Scientist: The target is the SMP-LTD domain of Maintenance of mitochondrial morphology protein 1 from Schizosaccharomyces japonicus.

Target sequence: EEESLDWFNVLVAQALSQIRQDAVSDDAALKKLQTLFNGKRKPSFLGPIHIKSISLGQRYPVFSNCRIQAQPDDTNGLRATMDLSLEDDIHFVVNTSAVLNVPRPAFAMLPVSLSVRIVHIRGKLSIYFSQSSKSAKRAYLNFTFDPDFDMGIEIQSLVGSRSKLQDIPKIAHIIETRIRKWFITRCVSPQFQQISIP

Starting minibinder: SRELTKEEAARILMDFIDRLQDSVKDGKSVFAKIARKLLKKAKQLVEDPNGNLPAAVILVALAGFLYDFS

The two are predicted to dock like this:
Amino acid sequence: EEESLDWFNVLVAQALSQIRQDAVSDDAALKKLQTLFNGKRKPSFLGPIHIKSISLGQRYPVFSNCRIQAQPDDTNGLRATMDLSLEDDIHFVVNTSAVLNVPRPAFAMLPVSLSVRIVHIRGKLSIYFSQSSKSAKRAYLNFTFDPDFDMGIEIQSLVGSRSKLQDIPKIAHIIETRIRKWFITRCVSPQFQQISIP
Amino acid sequence: SRELTKEEAARILMDFIDRLQDSVKDGKSVFAKIARKLLKKAKQLVEDPNGNLPAAVILVALAGFLYDFS
Repeated sequence: EEESLDWFNVLVAQALSQIRQDAVSDDAALKKLQTLFNGKRKPSFLGPIHIKSISLGQRYPVFSNCRIQAQPDDTNGLRATMDLSLEDDIHFVVNTSAVLNVPRPAFAMLPVSLSVRIVHIRGKLSIYFSQSSKSAKRAYLNFTFDPDFDMGIEIQSLVGSRSKLQDIPKIAHIIETRIRKWFITRCVSPQFQQISIP
Repeated sequence: SRELTKEEAARILMDFIDRLQDSVKDGKSVFAKIARKLLKKAKQLVEDPNGNLPAAVILVALAGFLYDFS
């Protein structure tokens, strides 16, 4: 298609700007995000997460090559596929504990302060809108990434003066690898995330 | 799988827009407020014969994510 999506990018940027502004200035939003981070989707290698600060970045995602397709078994739903690219700096500073599973499961818990930065997300995204009928009690929004997705995560421990945490590059790499694997096992095909809509 | 016609996609998207609008209409969080704005624009795109349905899909999905957060 030849039509520009500049208007769409501006709309998305305006929505993100509003979220970013309100998240910085509203303790209620930060506390809600903290509750979400400690929900059942929390990585098991981290203890309770306390968010010290949030920066939600300054850029906006670019969507391209969107196609809308039928779902064979659901005439009231659709599948959309698209390319997603985001280059930004989304930053969380959190206090938590790292669970060490060596030499055995839950062997130790180390209090840490982590700087977690998401610097890019690139991938092919599939979104499924499904409902059994227009009058069904619930409808669903599912999403998943193709296996070749790429997410740039940079993690730095901010509490490194206590002995073993001063060997920070190895610990940060381990945490990054575990977060990446956690994401892959939940959000990359054939796994998907589901949102239930009444 | 086959491509949907514009009419088929618009019908399905409108169903989801209606569900999400009802779900966020009384929400007071910033997430609910923004979801309402995105859904209003998505509805305009779906109702416009020349509207960009791929953009509407993305707006509805974003509103759904914001609803899940609200």

Colleague: Every structure and effect here comes from a computer model's assessment of the interface, not from measurement.

Scientist: What does V30Y do in the first round?

Colleague: Val30, in the binder's second helix, rests against target Asp22. Predicted binding is unchanged, so the start remains the working design. Tyrosine reaches target Gln18 and hydrogen-bonds to Ile19's backbone, apparently an even trade.

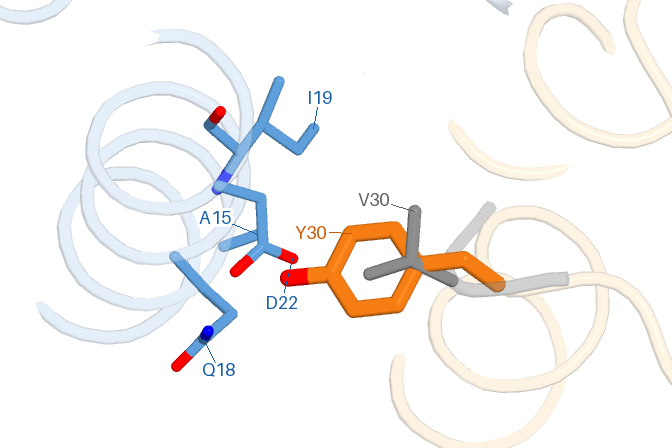
V30Y is shown with target Ala15, Gln18, Ile19 and Asp22, with the old side chain gray, the new one orange and target residues blue. In every panel, a dashed line is a polar contact in that particular model; the text goes by what most predictions agree on, which may be fewer bonds.

Scientist: And F69W, in the third helix?

Colleague: Phe69 touches target Leu36. The modelled interface holds steady, and phenylalanine stays. Tryptophan meets target Ala29, Lys32 and Leu33 instead, perhaps just relocating the aromatic contact.

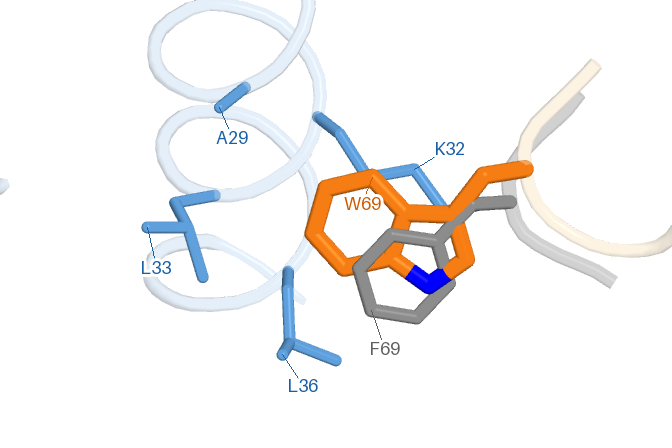
F69W is shown with target Ala29, Lys32, Leu33 and Leu36.

Scientist: What about S1L, F16L and F65M together?

Colleague: Ser1 hydrogen-bonds to target Ala70's backbone. First-helix Phe16 lies against target Phe129, Ser130, Gln131, Ala139 and Ile197, and third-helix Phe65 against target Phe143 and Ile195. Predicted binding is probably reduced, and the set is dropped. Leu1 finds new neighbours and Met65 keeps both partners, but Leu16 retains only Phe129. Losing that broad ring may be the cost, though no mutation is isolated.

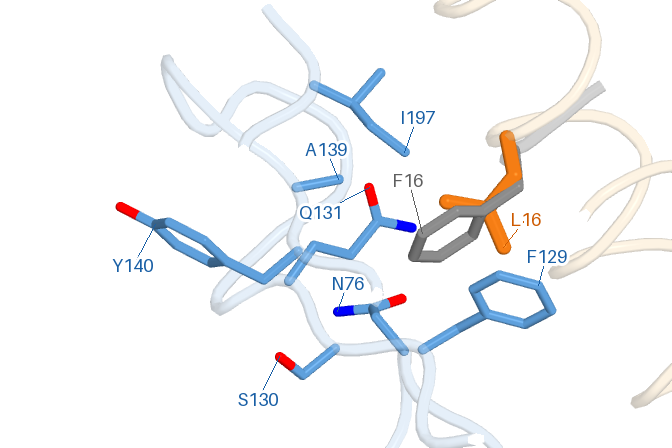
F16L is shown with target Phe129, Ser130, Gln131, Ala139 and Ile197.

Scientist: How does A61I fare?

Colleague: Ala61, in the third helix, contacts target Ile127. Predicted binding stays level, so alanine remains. Isoleucine adds target Met82 and Phe129, while binder Phe16 loses target Ile197, possibly offsetting the gain.

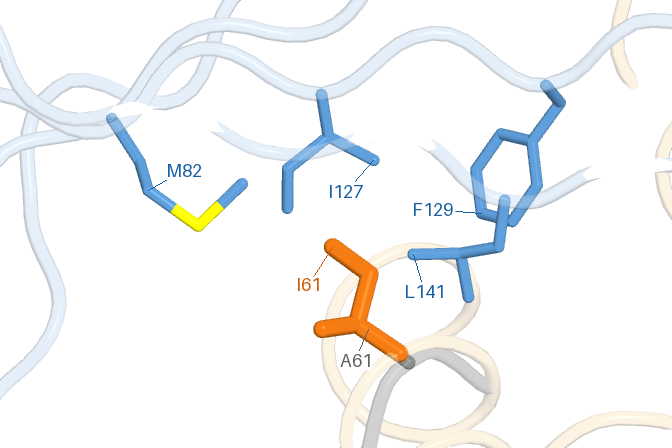
A61I is shown with target Met82, Ile127, Phe129 and Leu141.

Scientist: What happens with L4Y, in the opening loop?

Colleague: Leu4 shares a backbone hydrogen bond with target Ile68 and touches Gln69, Ala70 and Leu78. The mutation is predicted to impair binding and is discarded. Tyrosine keeps those neighbours and bonds to target Gly77's backbone, but the Ile68 bond disappears, as does binder Glu3's salt bridge to target Arg67. The larger ring may displace the loop.

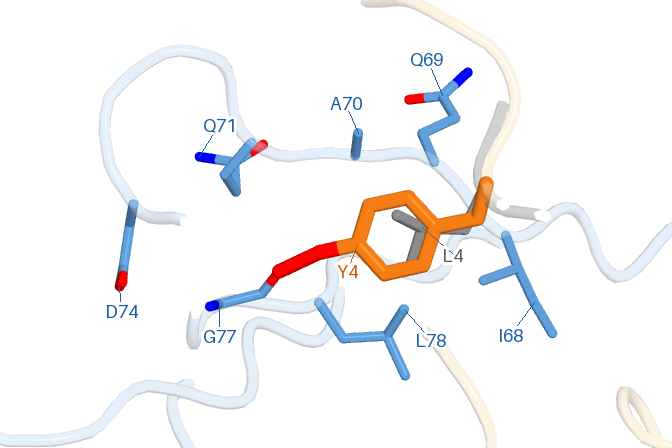
L4Y is shown with target Ile68, Gln69, Ala70, Gly77 and Leu78.

Scientist: And V60L?

Colleague: Third-helix Val60 leans on target Phe129. The modelled interface is about as good as before, and valine stays. Leucine meets the same ring, so its extra carbon seems to add little.

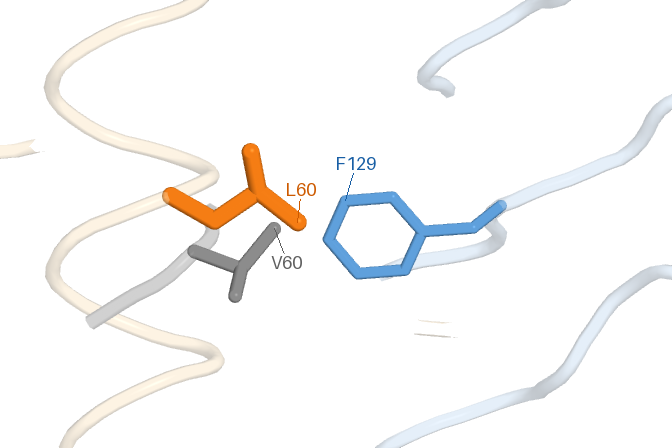
V60L is shown with target Phe129.

Scientist: What comes of combining P54Y, G64Q and F69Y?

Colleague: Along the third helix, Pro54 touches target Cys66 and Ile68, Gly64 grazes target Leu141 and Ile195, and Phe69 meets target Leu36. The modelled interface deteriorates, so none is kept. Tyr54 adds target Arg67, Gln64 bonds to target Ser196's backbone, and Tyr69 bonds to target Asp22. Polar glutamine may sit poorly among target Leu141, Ile195 and Ile197, but the blame cannot be assigned.

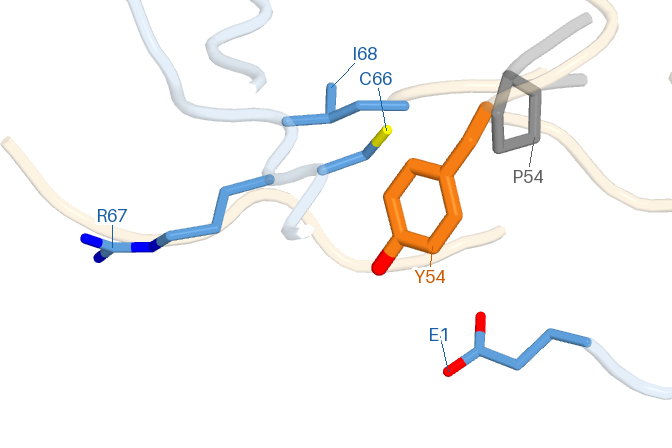
P54Y is shown with target Glu1, Cys66, Arg67 and Ile68.

Scientist: How about A9Y with I12T, in the first helix?

Colleague: Ala9 only brushes target Ile68 and Leu78, while Ile12 sits against target Asn76, Gly77 and Leu78. Predicted binding is greatly reduced, and both are dropped. Tyr9 presses on Ile68 and Leu78, Thr12 has no lasting contact, and the opening loop loses bonds to target Arg67 and Ala70. Crowding by tyrosine, lost hydrophobic surface, or both could be responsible.

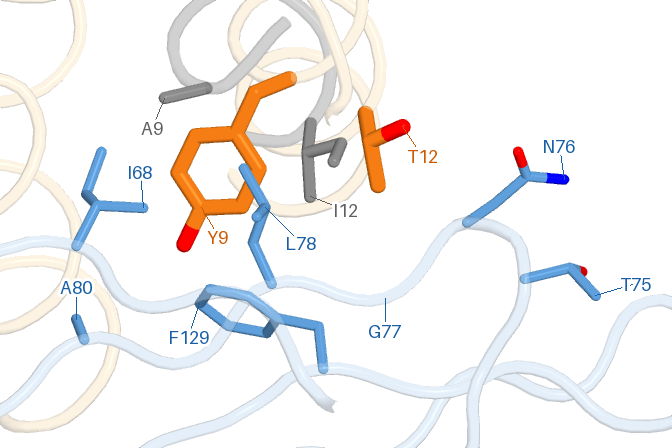
A9Y and I12T are shown with target Ile68, Asn76, Gly77 and Leu78.

Scientist: And F65I with F69M?

Colleague: Phe65 contacts target Phe143 and Ile195, and Phe69 target Leu36. The pair is predicted to improve binding slightly and enters the working design. Both replacements keep those partners, and binder Lys37 gains a salt bridge to target Asp22. Slimmer hydrophobic side chains may settle more easily here, though neither earns separate credit.

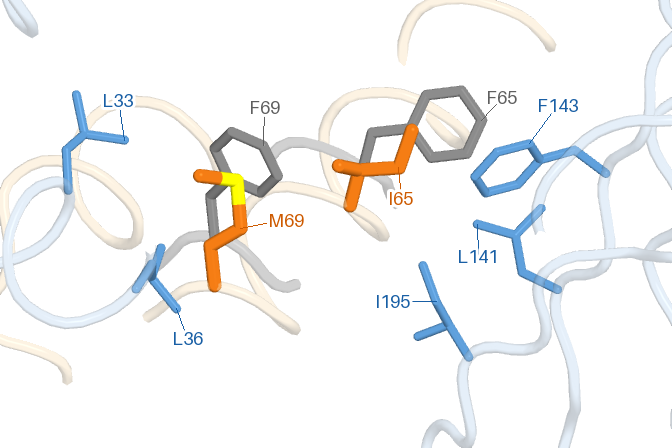
F65I and F69M are shown with target Leu36, Phe143 and Ile195.

Scientist: What does S1P do on that background?

Colleague: Ser1 now scarcely reaches target Gln69 and Ala70. Predicted binding is unchanged, so serine stays. Proline rests on Gln69, but this chain end probably contributes little.

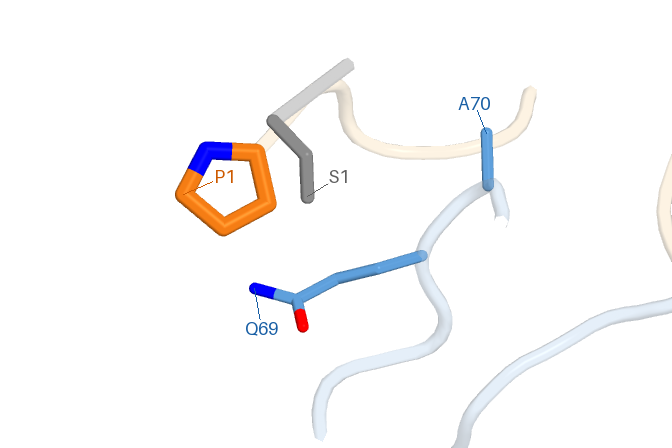
S1P is shown with target Gln69 and Ala70.

Scientist: And P54H?

Colleague: Pro54 here touches target Phe8, Cys66 and Ile68. The modelled interface neither gains nor loses appreciably, and proline remains. Histidine hydrogen-bonds to the target's Glu3 and Cys66 backbone, but the binder's second helix exchanges several contacts, perhaps cancelling any benefit.

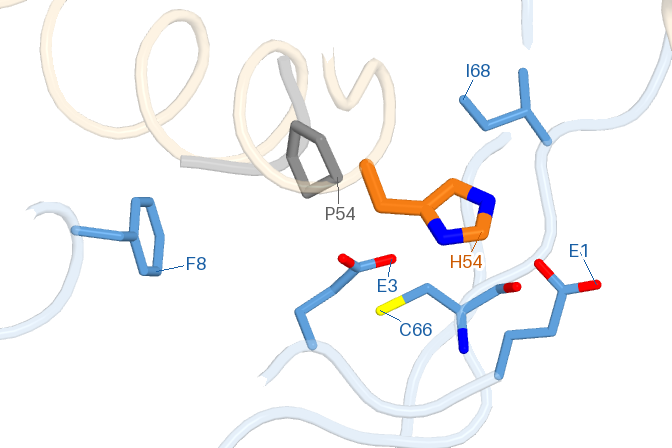
P54H is shown with target Glu1, Glu3, Phe8, Cys66 and Ile68.

Scientist: What about E3T?

Colleague: Binder Glu3 forms the salt bridge with target Arg67. Predicted binding is about the same, and glutamate is retained. Threonine only skims target Ile68 and Gln69, and binder Leu4 loses its backbone bond. Both links seem dispensable, so their loss alone is unlikely to explain L4Y.

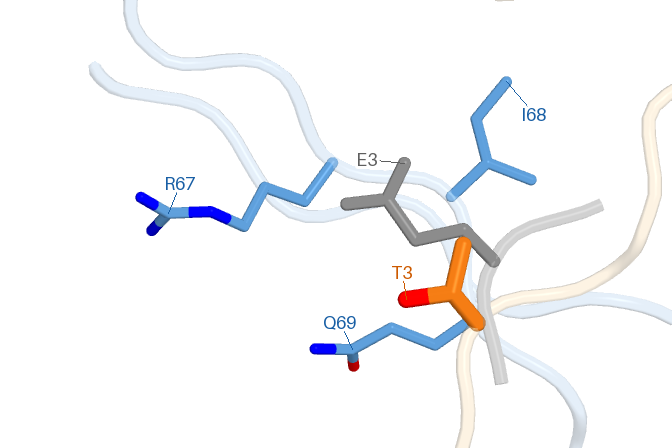
E3T is shown with target Arg67, Ile68 and Gln69.

Scientist: How does the round with F31D, L38I and A55M go?

Colleague: In the second helix, Phe31 touches target Lys32, and Leu38 target Ala15 and Ile19. Third-helix Ala55 meets target Phe8. The modelled interface improves, and all three join the working design. Asp31 hydrogen-bonds to target Gln18 despite the like charge of nearby Asp22, Ile38 makes only faint contact, and Met55 spans target Leu5, Trp7 and Phe8. Flexible methionine plausibly covers that hydrophobic patch better, but the gain belongs to the set.

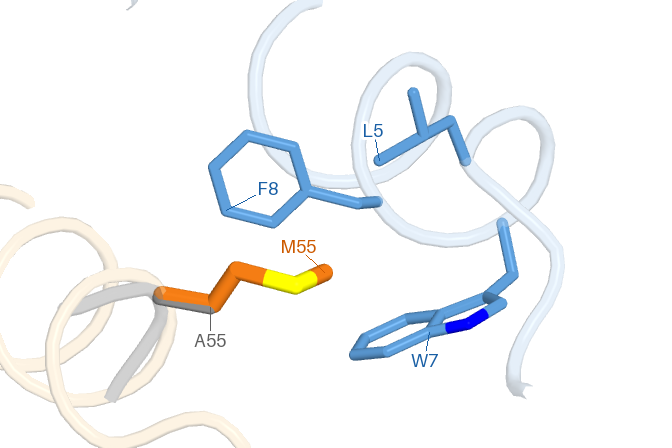
A55M is shown with target Leu5, Trp7 and Phe8, with the old binder laid onto the new pose.

Scientist: And R2M, D31Y and D68W?

Colleague: Arg2 pairs backbones with target Ala70, Asp31 bonds to target Gln18, and third-helix Asp68 touches target Ile195. Predicted binding is unchanged, and the working design stands. Met2 keeps the backbone bond, Trp68 keeps Ile195, and Tyr31 bonds to target Asp22 and Gln18's backbone. The three original charges appear inessential, unless opposing effects cancel.

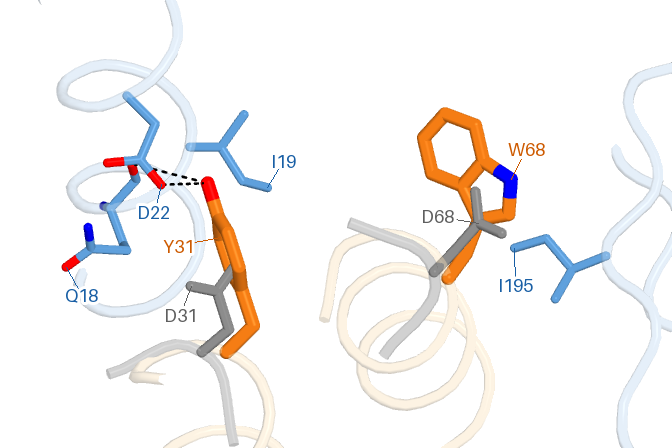
D31Y and D68W are shown with target Gln18, Ile19, Asp22 and Ile195.

Scientist: What does P54H do in the current working design?

Colleague: Pro54 lies against target Cys66 and Ile68. This time predicted binding is slightly improved, and the mutation is kept. Histidine holds both partners and hydrogen-bonds to Cys66's backbone, which proline's side chain cannot do. That bond also forms in the earlier P54H round, so the difference may be that nothing is now lost elsewhere.

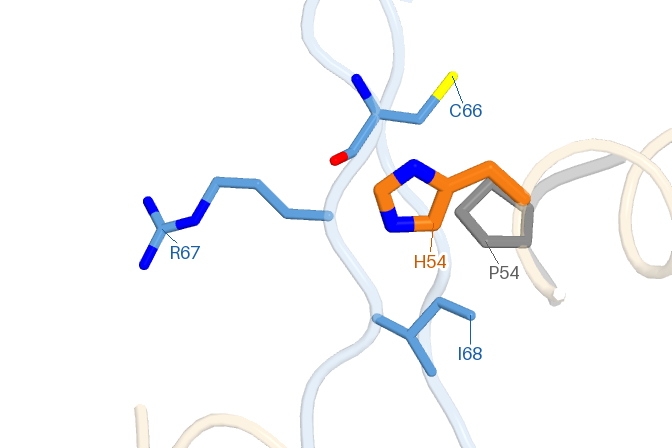
P54H is shown with target Cys66, Arg67 and Ile68.

Scientist: What about S23A, K37R and V60I?

Colleague: First-helix Ser23 grazes target Ile197 and Pro198, second-helix Lys37 touches target Leu11 and bonds to Gln14, and Val60 meets target Phe129. The modelled interface stays comparable, so none is adopted. Ala23 rests on Pro198, while Arg37 and Ile60 keep the same partners, as might be expected of conservative changes.

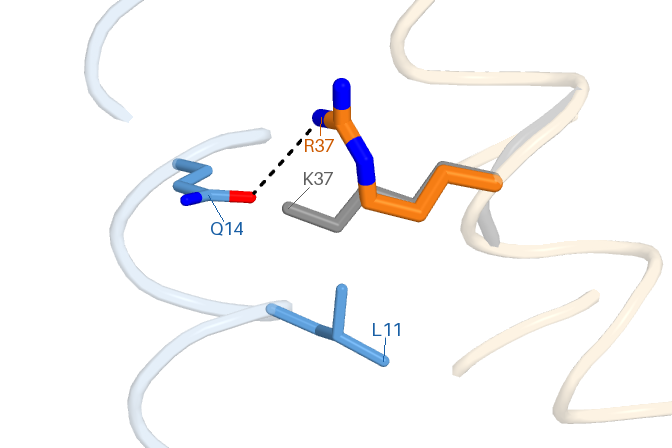
K37R is shown with target Leu11 and Gln14.

Scientist: Which design comes out best overall?

Colleague: The one carrying F31D, L38I, P54H, A55M, F65I and F69M. Its interface is confidently modelled, and predicted binding is greatly improved over the start.

Its sequence: SRELTKEEAARILMDFIDRLQDSVKDGKSVDAKIARKILKKAKQLVEDPNGNLHMAVILVALAGILYDMS

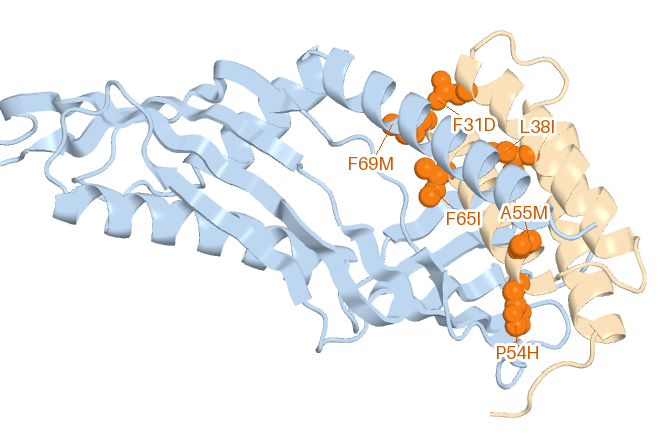
The final complex is shown with the target pale blue, the binder pale orange and side chains that differ from the start as orange spheres.

Scientist: So what does this target want from a binder?

Colleague: The predictions favor broad hydrophobic coverage edged with hydrogen bonds. Aliphatic binder Leu4 and Ile12 cover target Leu78, aromatic Phe16 lies across the target's Phe129 patch, and binder Arg19 bonds to the target loop around Gln131. On the third helix, Met55, Ile58 and Leu59 gather around target Phe8, while Ile65 meets target Phe143 and Ile195.

They also favor methionine at binder position 55 alongside Asp31 and Ile38, slightly prefer nonaromatic hydrophobic residues at 65 and 69 together, and, depending on background, a hydrogen-bonding histidine at 54. They argue against tyrosine at 4, Tyr9 with Thr12, the combination of Tyr54, Gln64 and Tyr69, and, less certainly, shrinking Phe16. Extra bulk at 30, 60 or 61 brings no predicted gain, even where it adds contacts.